The target is a LytR/AlgR family response regulator transcription factor from Hymenobacter, possibly a single domain of it: MRVMPADILYIEGLKDYVKVRLPSQLRPLRAPISLRSMEGKLPAGKFMRIHRSYIVGLDHVAAVGRCKCAPKPRP

The starting binder is a nanobody (VHH): QVQLQESGGGLVQPGGSLRLSCAASGFTSSFKYERWYRQAPGEEREFVAFIFDLFGITNYADSVKGRFTISRDNGKNTLYLQMNSLKPEDTAVYFCVATYDYDDYSWGQGTQVTVSS

Computed backbone of the complex, before any changes:
Amino acid sequence: MRVMPADILYIEGLKDYVKVRLPSQLRPLRAPISLRSMEGKLPAGKFMRIHRSYIVGLDHVAAVGRCKCAPKPRP
Amino acid sequence: QVQLQESGGGLVQPGGSLRLSCAASGFTSSFKYERWYRQAPGEEREFVAFIFDLFGITNYADSVKGRFTISRDNGKNTLYLQMNSLKPEDTAVYFCVATYDYDDYSWGQGTQVTVSS
């Protein structure tokens, strides 16, 4: 599966795997990797760990800081 | 069982605006995120917009960027699609889709939007 980082909306961490959410796909992609390990594989400056269970793609977060569960991203 | 019901469709002239709503009933408090799709006659369903409001995440198909806005009402469990600068190619049946825990999802029944002079 070829997934461009710019297409990733967010990644949800579960006990044994992560779910990778893409815009047009109703079902997420699943990978047998921890959220911590996934965080280390993502392009620098494009993603932010905003919750113990979520990494968001910064290109898809509203500029006015609509995320209510984590500190606002810094430029 | 979650039931989704769209409303707000209709006939509008090019350049006009419509606001679609999608009301959910049943086990709606477990929604994580929602989408709009559309389908013109004889075509496949096409992604339009995505929202995960908790984290402020939105995404739009290129064909609607800058013209359409997806949102949710506070506490009413209602999904919203504001459609501005409508074009004839926006003519389609519009469906809302909600996703729950365990990646189950439900489609709405659809509402017709027709853009014609």
């Amino acid at each position: 599966m070829r997934v461009m980082p710019a297409d990733i909306l967010y990644i949800e961490g579960l006990k044994d795997y992560v779910k990778v959410r893409l815009p047009s796909q109703l079902r997420p992609l699943r990978a047998p990797i921890s959220l911590r390990s996934m965080e280390g594989k993502l392009p620098a400056g494009k993603f932010m760990r905003i919750h113990r269970s979520y990494i968001v793609g910064l290109d898809h977060v509203a500029a006015v800081g609509r995320c209510k569960c984590a500190p606002k991203p810094r430029p | 069982q979650v039931q989704l019901q769209e409303s707000g469709g209709g006939l509008v002239q090019p350049g006009g605006s419509l606001r679609l709503s999608c009301a959910a009933s049943g086990f709606t408090s477990s929604f994580k995120y929602e989408r709009w799709y559309r389908q013109a006659p004889g075509e496949e369903r096409e992604f339009v917009a995505f929202i995960f409001d908790l984290f402020g995440i939105t995404n739009y198909a290129d064909s609607v960027k800058g013209r359409f806005t997806i949102s949710r009402d506070n506490g009413k469990n209602t999904l919203y699609l504001q459609m501005n600068s409508l074009k004839p190619e926006d003519t389609a049946v519009y469906f809302c889709v909600a996703t729950y825990d365990y990646d189950d999802y439900s489609w709405g029944q659809g509402t017709q939007v027709t853009v014609s002079s």

The site spans target strands (L9, Y10, E12, K19, R21, I50, Y54, V56), loops (L22 through P28, V61, A62) and helical residues H60 and R66. Numbering is sequential along each chain, with no antibody scheme. All structures and binding changes here are computed predictions, not observations. Each round mutates the baseline, the best design so far, and is compared with it.

## Round 1: position 57

The binder takes I to S at position 57, in CDR2, where isoleucine rests against target Y10, V56 and H60. The mutant scores below the baseline and is dropped. It cannot be placed reliably on the target, perhaps because small, polar serine leaves a hydrophobic patch uncovered.

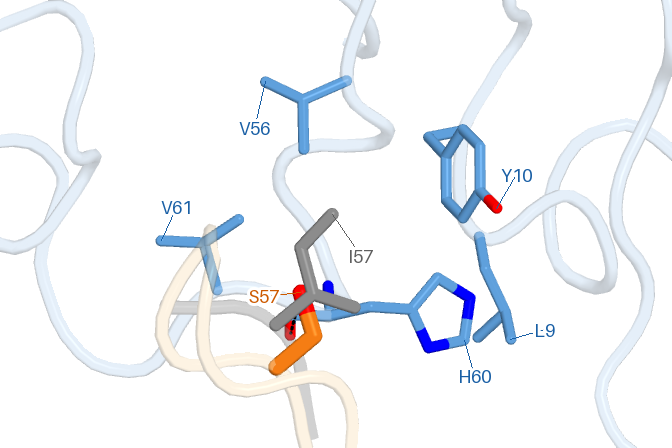
I to S at position 57 near target Y10, V56 and H60, with the old side chain gray, the new one orange and target residues blue. These views use one predicted model apiece and draw its polar contacts as dashes; a bond that most other predictions lack is treated as absent in the text.

## Round 2: position 50

Next is F to N at position 50, a CDR2 ring touching target L9. This is expected to reduce affinity, so F50 stays. The binding geometry becomes uncertain; an amide is probably a poor partner for leucine.

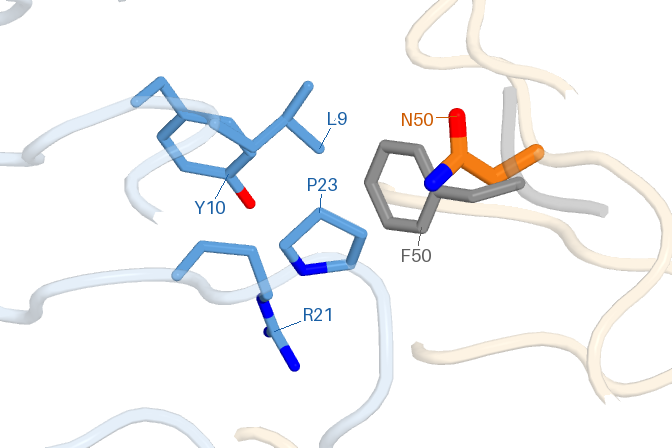
F to N at position 50, with target L9, Y10 and R21.

## Round 3: position 52

F to N at position 52 replaces a CDR2 ring lying against target Y10 and Y54. The mutant is superior by the score and becomes the baseline. N52 only grazes Y10, which binder F55 now reaches and binder Y33 leaves. Binder K32 loses its salt bridge to target E12. These shifts do not readily explain the gain.

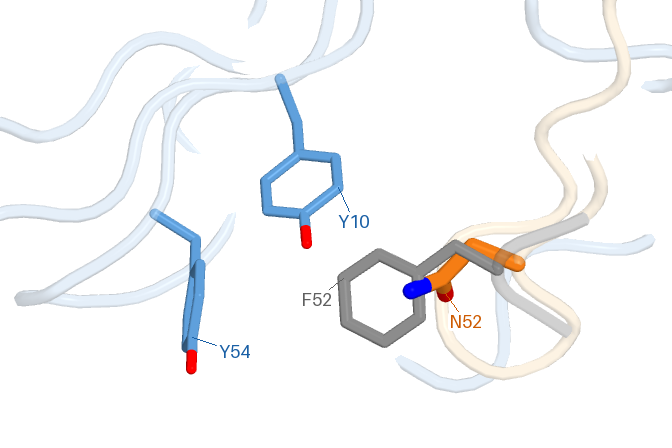
F to N at position 52, with target Y10 and Y54.

## Round 4: position 56

The mutation is G to A at position 56, whose backbone hydrogen-bonds to that of target A62. The score is essentially unchanged, and G56 is kept. Alanine makes the same bond, so the added methyl seems merely tolerated.

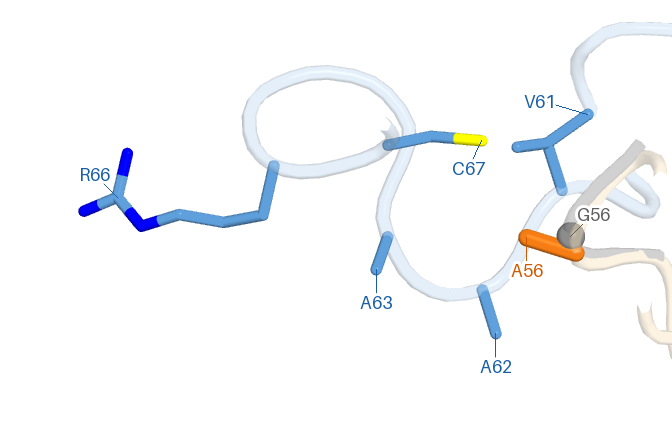
G to A at position 56, with target V61, A62 and R66.

## Round 5: position 55

F to L at position 55 alters a CDR2 residue nestled among target Y10, I50, Y54 and V56. The change is expected to enhance affinity and is carried forward. Leucine keeps all but I50, and binder F50 gains contact with Y10. A smaller hydrophobe may let the loop settle more comfortably.

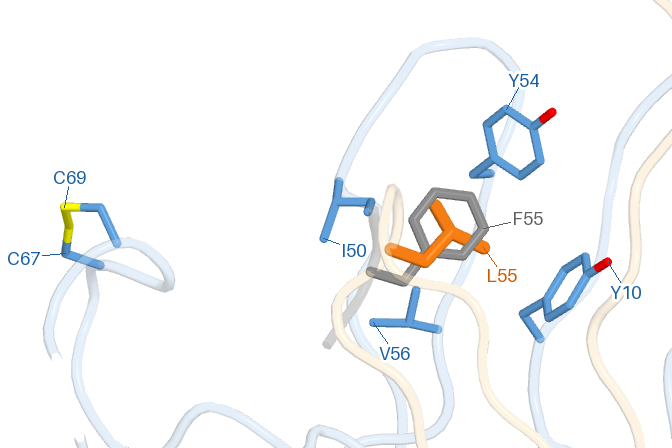
F to L at position 55, with target Y10, I50, Y54 and V56.

## Round 6: position 50

F to E at position 50 replaces the ring now touching target L9 and Y10. The mutant scores far below the baseline and is discarded. No dependable complex emerges. Burying a charge here plausibly costs even more than burying asparagine's neutral amide.

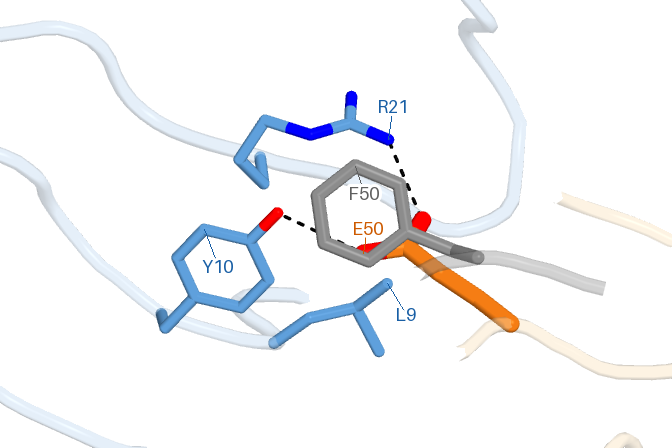
F to E at position 50, with target L9, Y10 and R21.

## Round 7: position 57

I to V at position 57 shortens a side chain contacting target L9, Y10, V56 and H60. The two designs score about level, and I57 remains. Valine retains V56 and H60, suggesting that hydrophobic character, which serine lacks, matters more than reach.

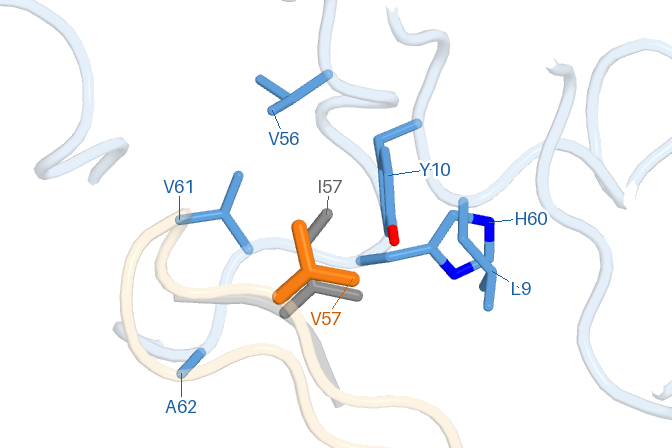
I to V at position 57, with target L9, Y10, V56 and H60.

## Round 8: position 33

In CDR1 comes Y to H at position 33, where tyrosine currently has no lasting target contact. The mutant scores above the baseline and replaces it. Histidine lies against target R21 and hydrogen-bonds to it. Binder K32 regains target E12, though it also nears the positive K19 and R21, while binder R35 moves away from R21. The smaller polar ring may fit this charged stretch better.

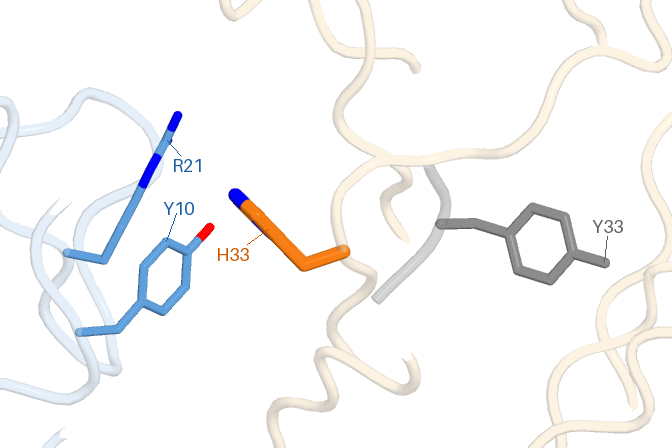
Y to H at position 33, with target Y10 and R21 and the old binder laid onto the new pose.

## Round 9: position 35

R to Q at position 35 changes a CDR1 residue that hydrogen-bonds to the backbone of target L22, P23 and Q25 and leans on L26. The result is inferior by the score, so R35 stays. Glutamine holds only P23, and binder N52 loses a hydrogen bond to target Y10. Arginine's length and spread of donors probably let it span the loop.

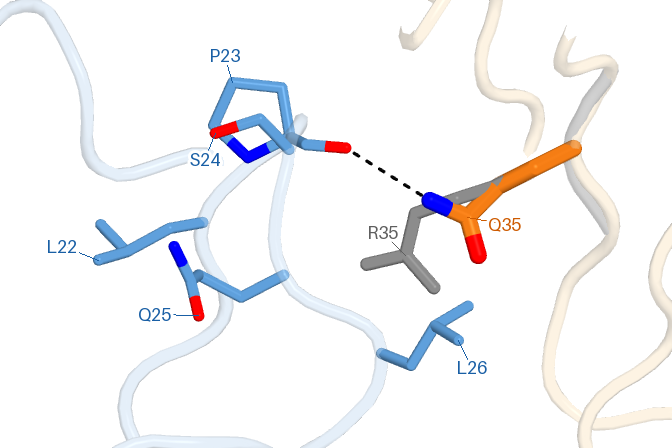
R to Q at position 35, with target L22 through L26.

## Round 10: positions 31, 52, 101 and 102

This round combines F to I at position 31, N to F at position 52, D to Y at position 101 and Y to D at position 102. Among the old residues, only N52 engages the target, touching and hydrogen-bonding to Y10. The set is expected to enhance affinity and becomes the baseline.

The restored F52 meets target Y10 and Y54, while the other new residues make no persistent contact. Binder F50 and R35 approach target R21, and binder D103 loses its salt bridge to target R30. No single mutation can be credited, especially since asparagine was preferred at position 52 earlier.

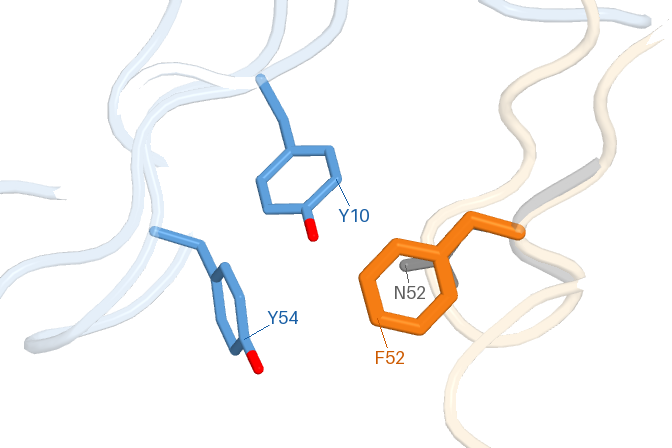
N to F at position 52, with target Y10 and Y54.

## Round 11: positions 35, 50, 55 and 105

The mutations are R to Y at position 35, F to W at position 50, L to H at position 55 and Y to V at position 105. On the target, R35 holds the L22 to L26 loop, F50 touches L9 and R21, L55 meets Y10, Y54 and V56, and Y105 covers L26 and R27. The combination is far inferior by the score and is dropped. Its placement is unreliable, probably because several anchors change together, though their effects cannot be separated.

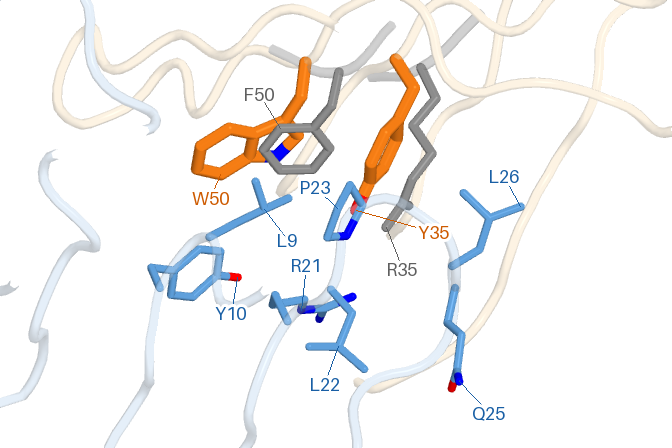
R to Y at position 35 and F to W at position 50, with target L9, R21, P23 and L26.

## Round 12: position 57

I to V at position 57 returns on the current baseline, where isoleucine still contacts target L9, Y10, V56 and H60. Predicted affinity hardly moves, and I57 is retained. Valine keeps only V56, which may be the contact that matters most here.

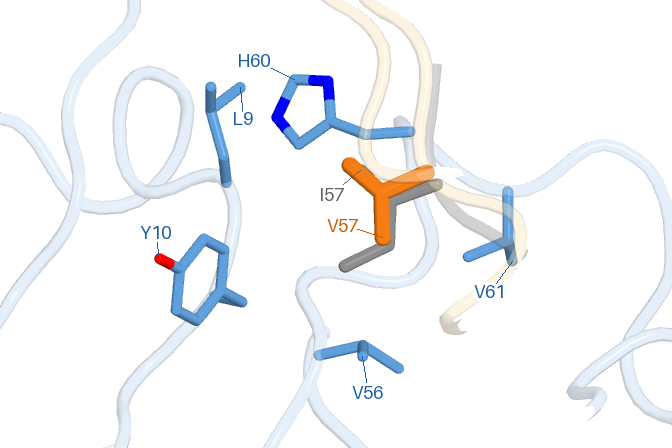
I to V at position 57, with target L9, Y10, V56 and H60.

## Round 13: position 54

L to R at position 54 concerns a CDR2 residue with no consistent target partner. The score is comparable, and L54 stays. Arginine finds no partner either, which likely explains the indifference, although binder D103 drifts near the like-charged target E12.

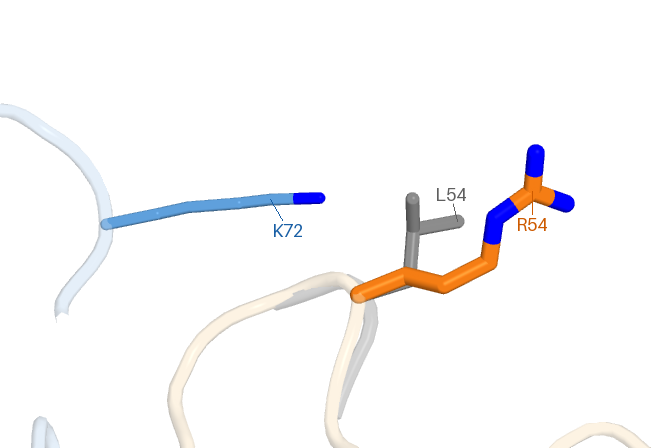
L to R at position 54, with target K72.

## Round 14: position 32

K to S at position 32 removes a lysine that pairs with target E12 but sits near the positive R21. The mutant scores on par with the baseline and is not adopted. Serine just brushes target Y10. Binder H33 loses its Y10 contact and R21 hydrogen bond, while binder D103 regains target R30. Lost attraction and relieved repulsion may roughly cancel.

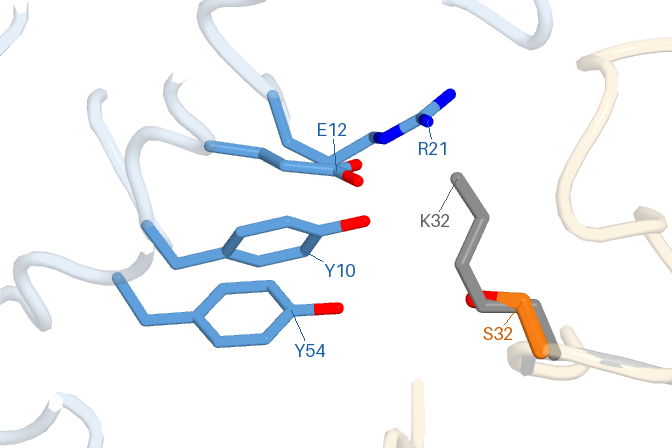
K to S at position 32, with target Y10, E12 and R21.

## Round 15: position 53

D to Q at position 53 replaces an aspartate in marginal contact with target R66. No appreciable affinity change is expected, so D53 remains. Glutamine does not engage the target, and the earlier contact was probably worth little.

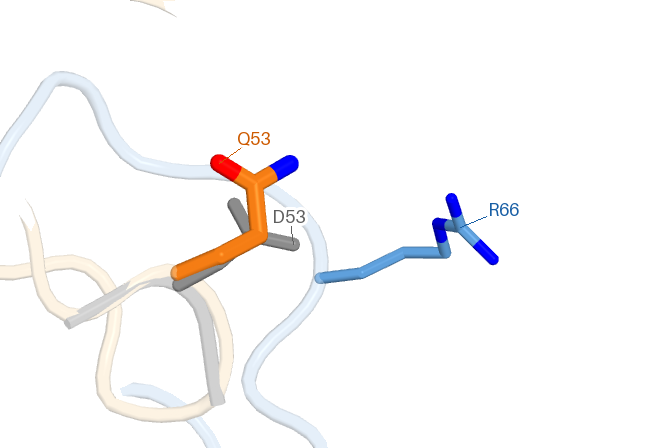
D to Q at position 53, with target R66.

## Round 16: positions 35, 52, 97 and 104

Here R to S at position 35 accompanies F to L at position 52, V to G at position 97 and D to G at position 104. On the target, R35 grips the loop backbone, F52 meets Y10 and Y54, V97 touches L26, and D104 forms a salt bridge with R27. The set is expected to reduce affinity sharply and is discarded.

S35 and both glycines disengage, and L52 keeps only Y10. Binder Y37 loses its hydrogen bond to the target S24 backbone, and binder L55 trades target Y10 for I50. A loosened hold on the loop is a plausible cause, but no mutation is isolated.

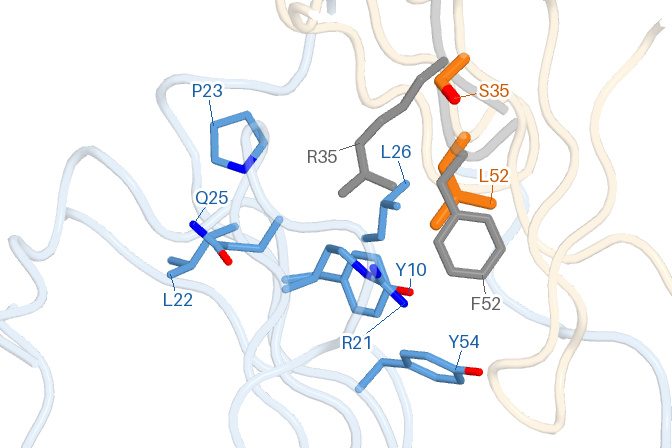
R to S at position 35 and F to L at position 52, with target Y10, P23, L26 and Y54.

## Round 17: position 35

R to I at position 35 replaces the arginine that bonds to the target L22, P23 and Q25 backbone and sits near R21. The mutant scores below the baseline, which stands. Isoleucine only skims target L26. Binder H33 and Y37 lose hydrogen bonds to target R21 and S24, though binder D103 regains target R30. Arginine's backbone bonds apparently outweigh its repulsion from R21.

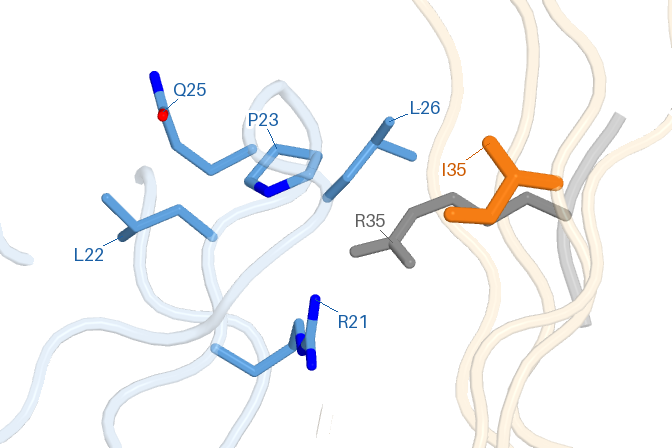
R to I at position 35, with target R21, L22, P23, Q25 and L26.

## The final design

The best design comes from round 10: QVQLQESGGGLVQPGGSLRLSCAASGFTSSIKHERWYRQAPGEEREFVAFIFDLLGITNYADSVKGRFTISRDNGKNTLYLQMNSLKPEDTAVYFCVATYYDDDYSWGQGTQVTVSS

It scores far above the start, with a confidently predicted interface. It differs by I31, H33, L55, Y101 and D102, position 52 having returned to phenylalanine.

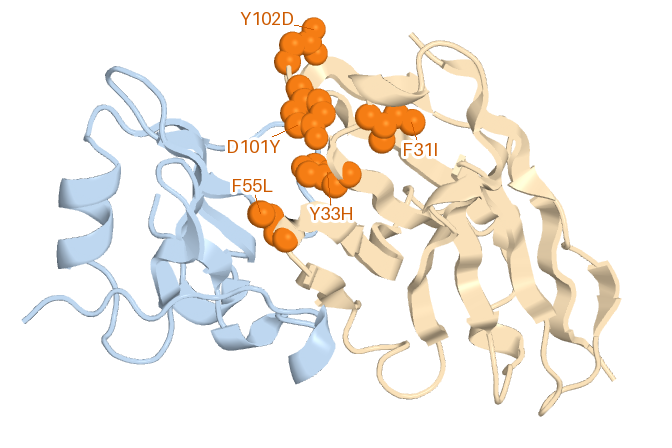
The final complex, target pale blue and binder pale orange, with side chains that differ from the start as orange spheres.

## What this target wants

The predictions favor hydrophobic CDR2 side chains over target L9, Y10, Y54 and V56: phenylalanine at binder position 50, leucine over phenylalanine at 55, and isoleucine or valine at 57. Position 52 depends on context, with asparagine and phenylalanine each appearing in an improved design.

In CDR1, they favor histidine at 33, facing target R21, and arginine at 35, bonding to the target loop backbone. The modelled interface also has binder Y37, V97, Y105 and W107 around target L26, binder D103 paired with target K19 and R21, and binder D104 with target R27, though none is tested alone. Binder positions 32, 53, 54 and 56 tolerate the substitutions tried.

The predictions argue against polar or acidic residues at 50, serine at 57 and replacing R35, which accompanies a lower score in every variant tried.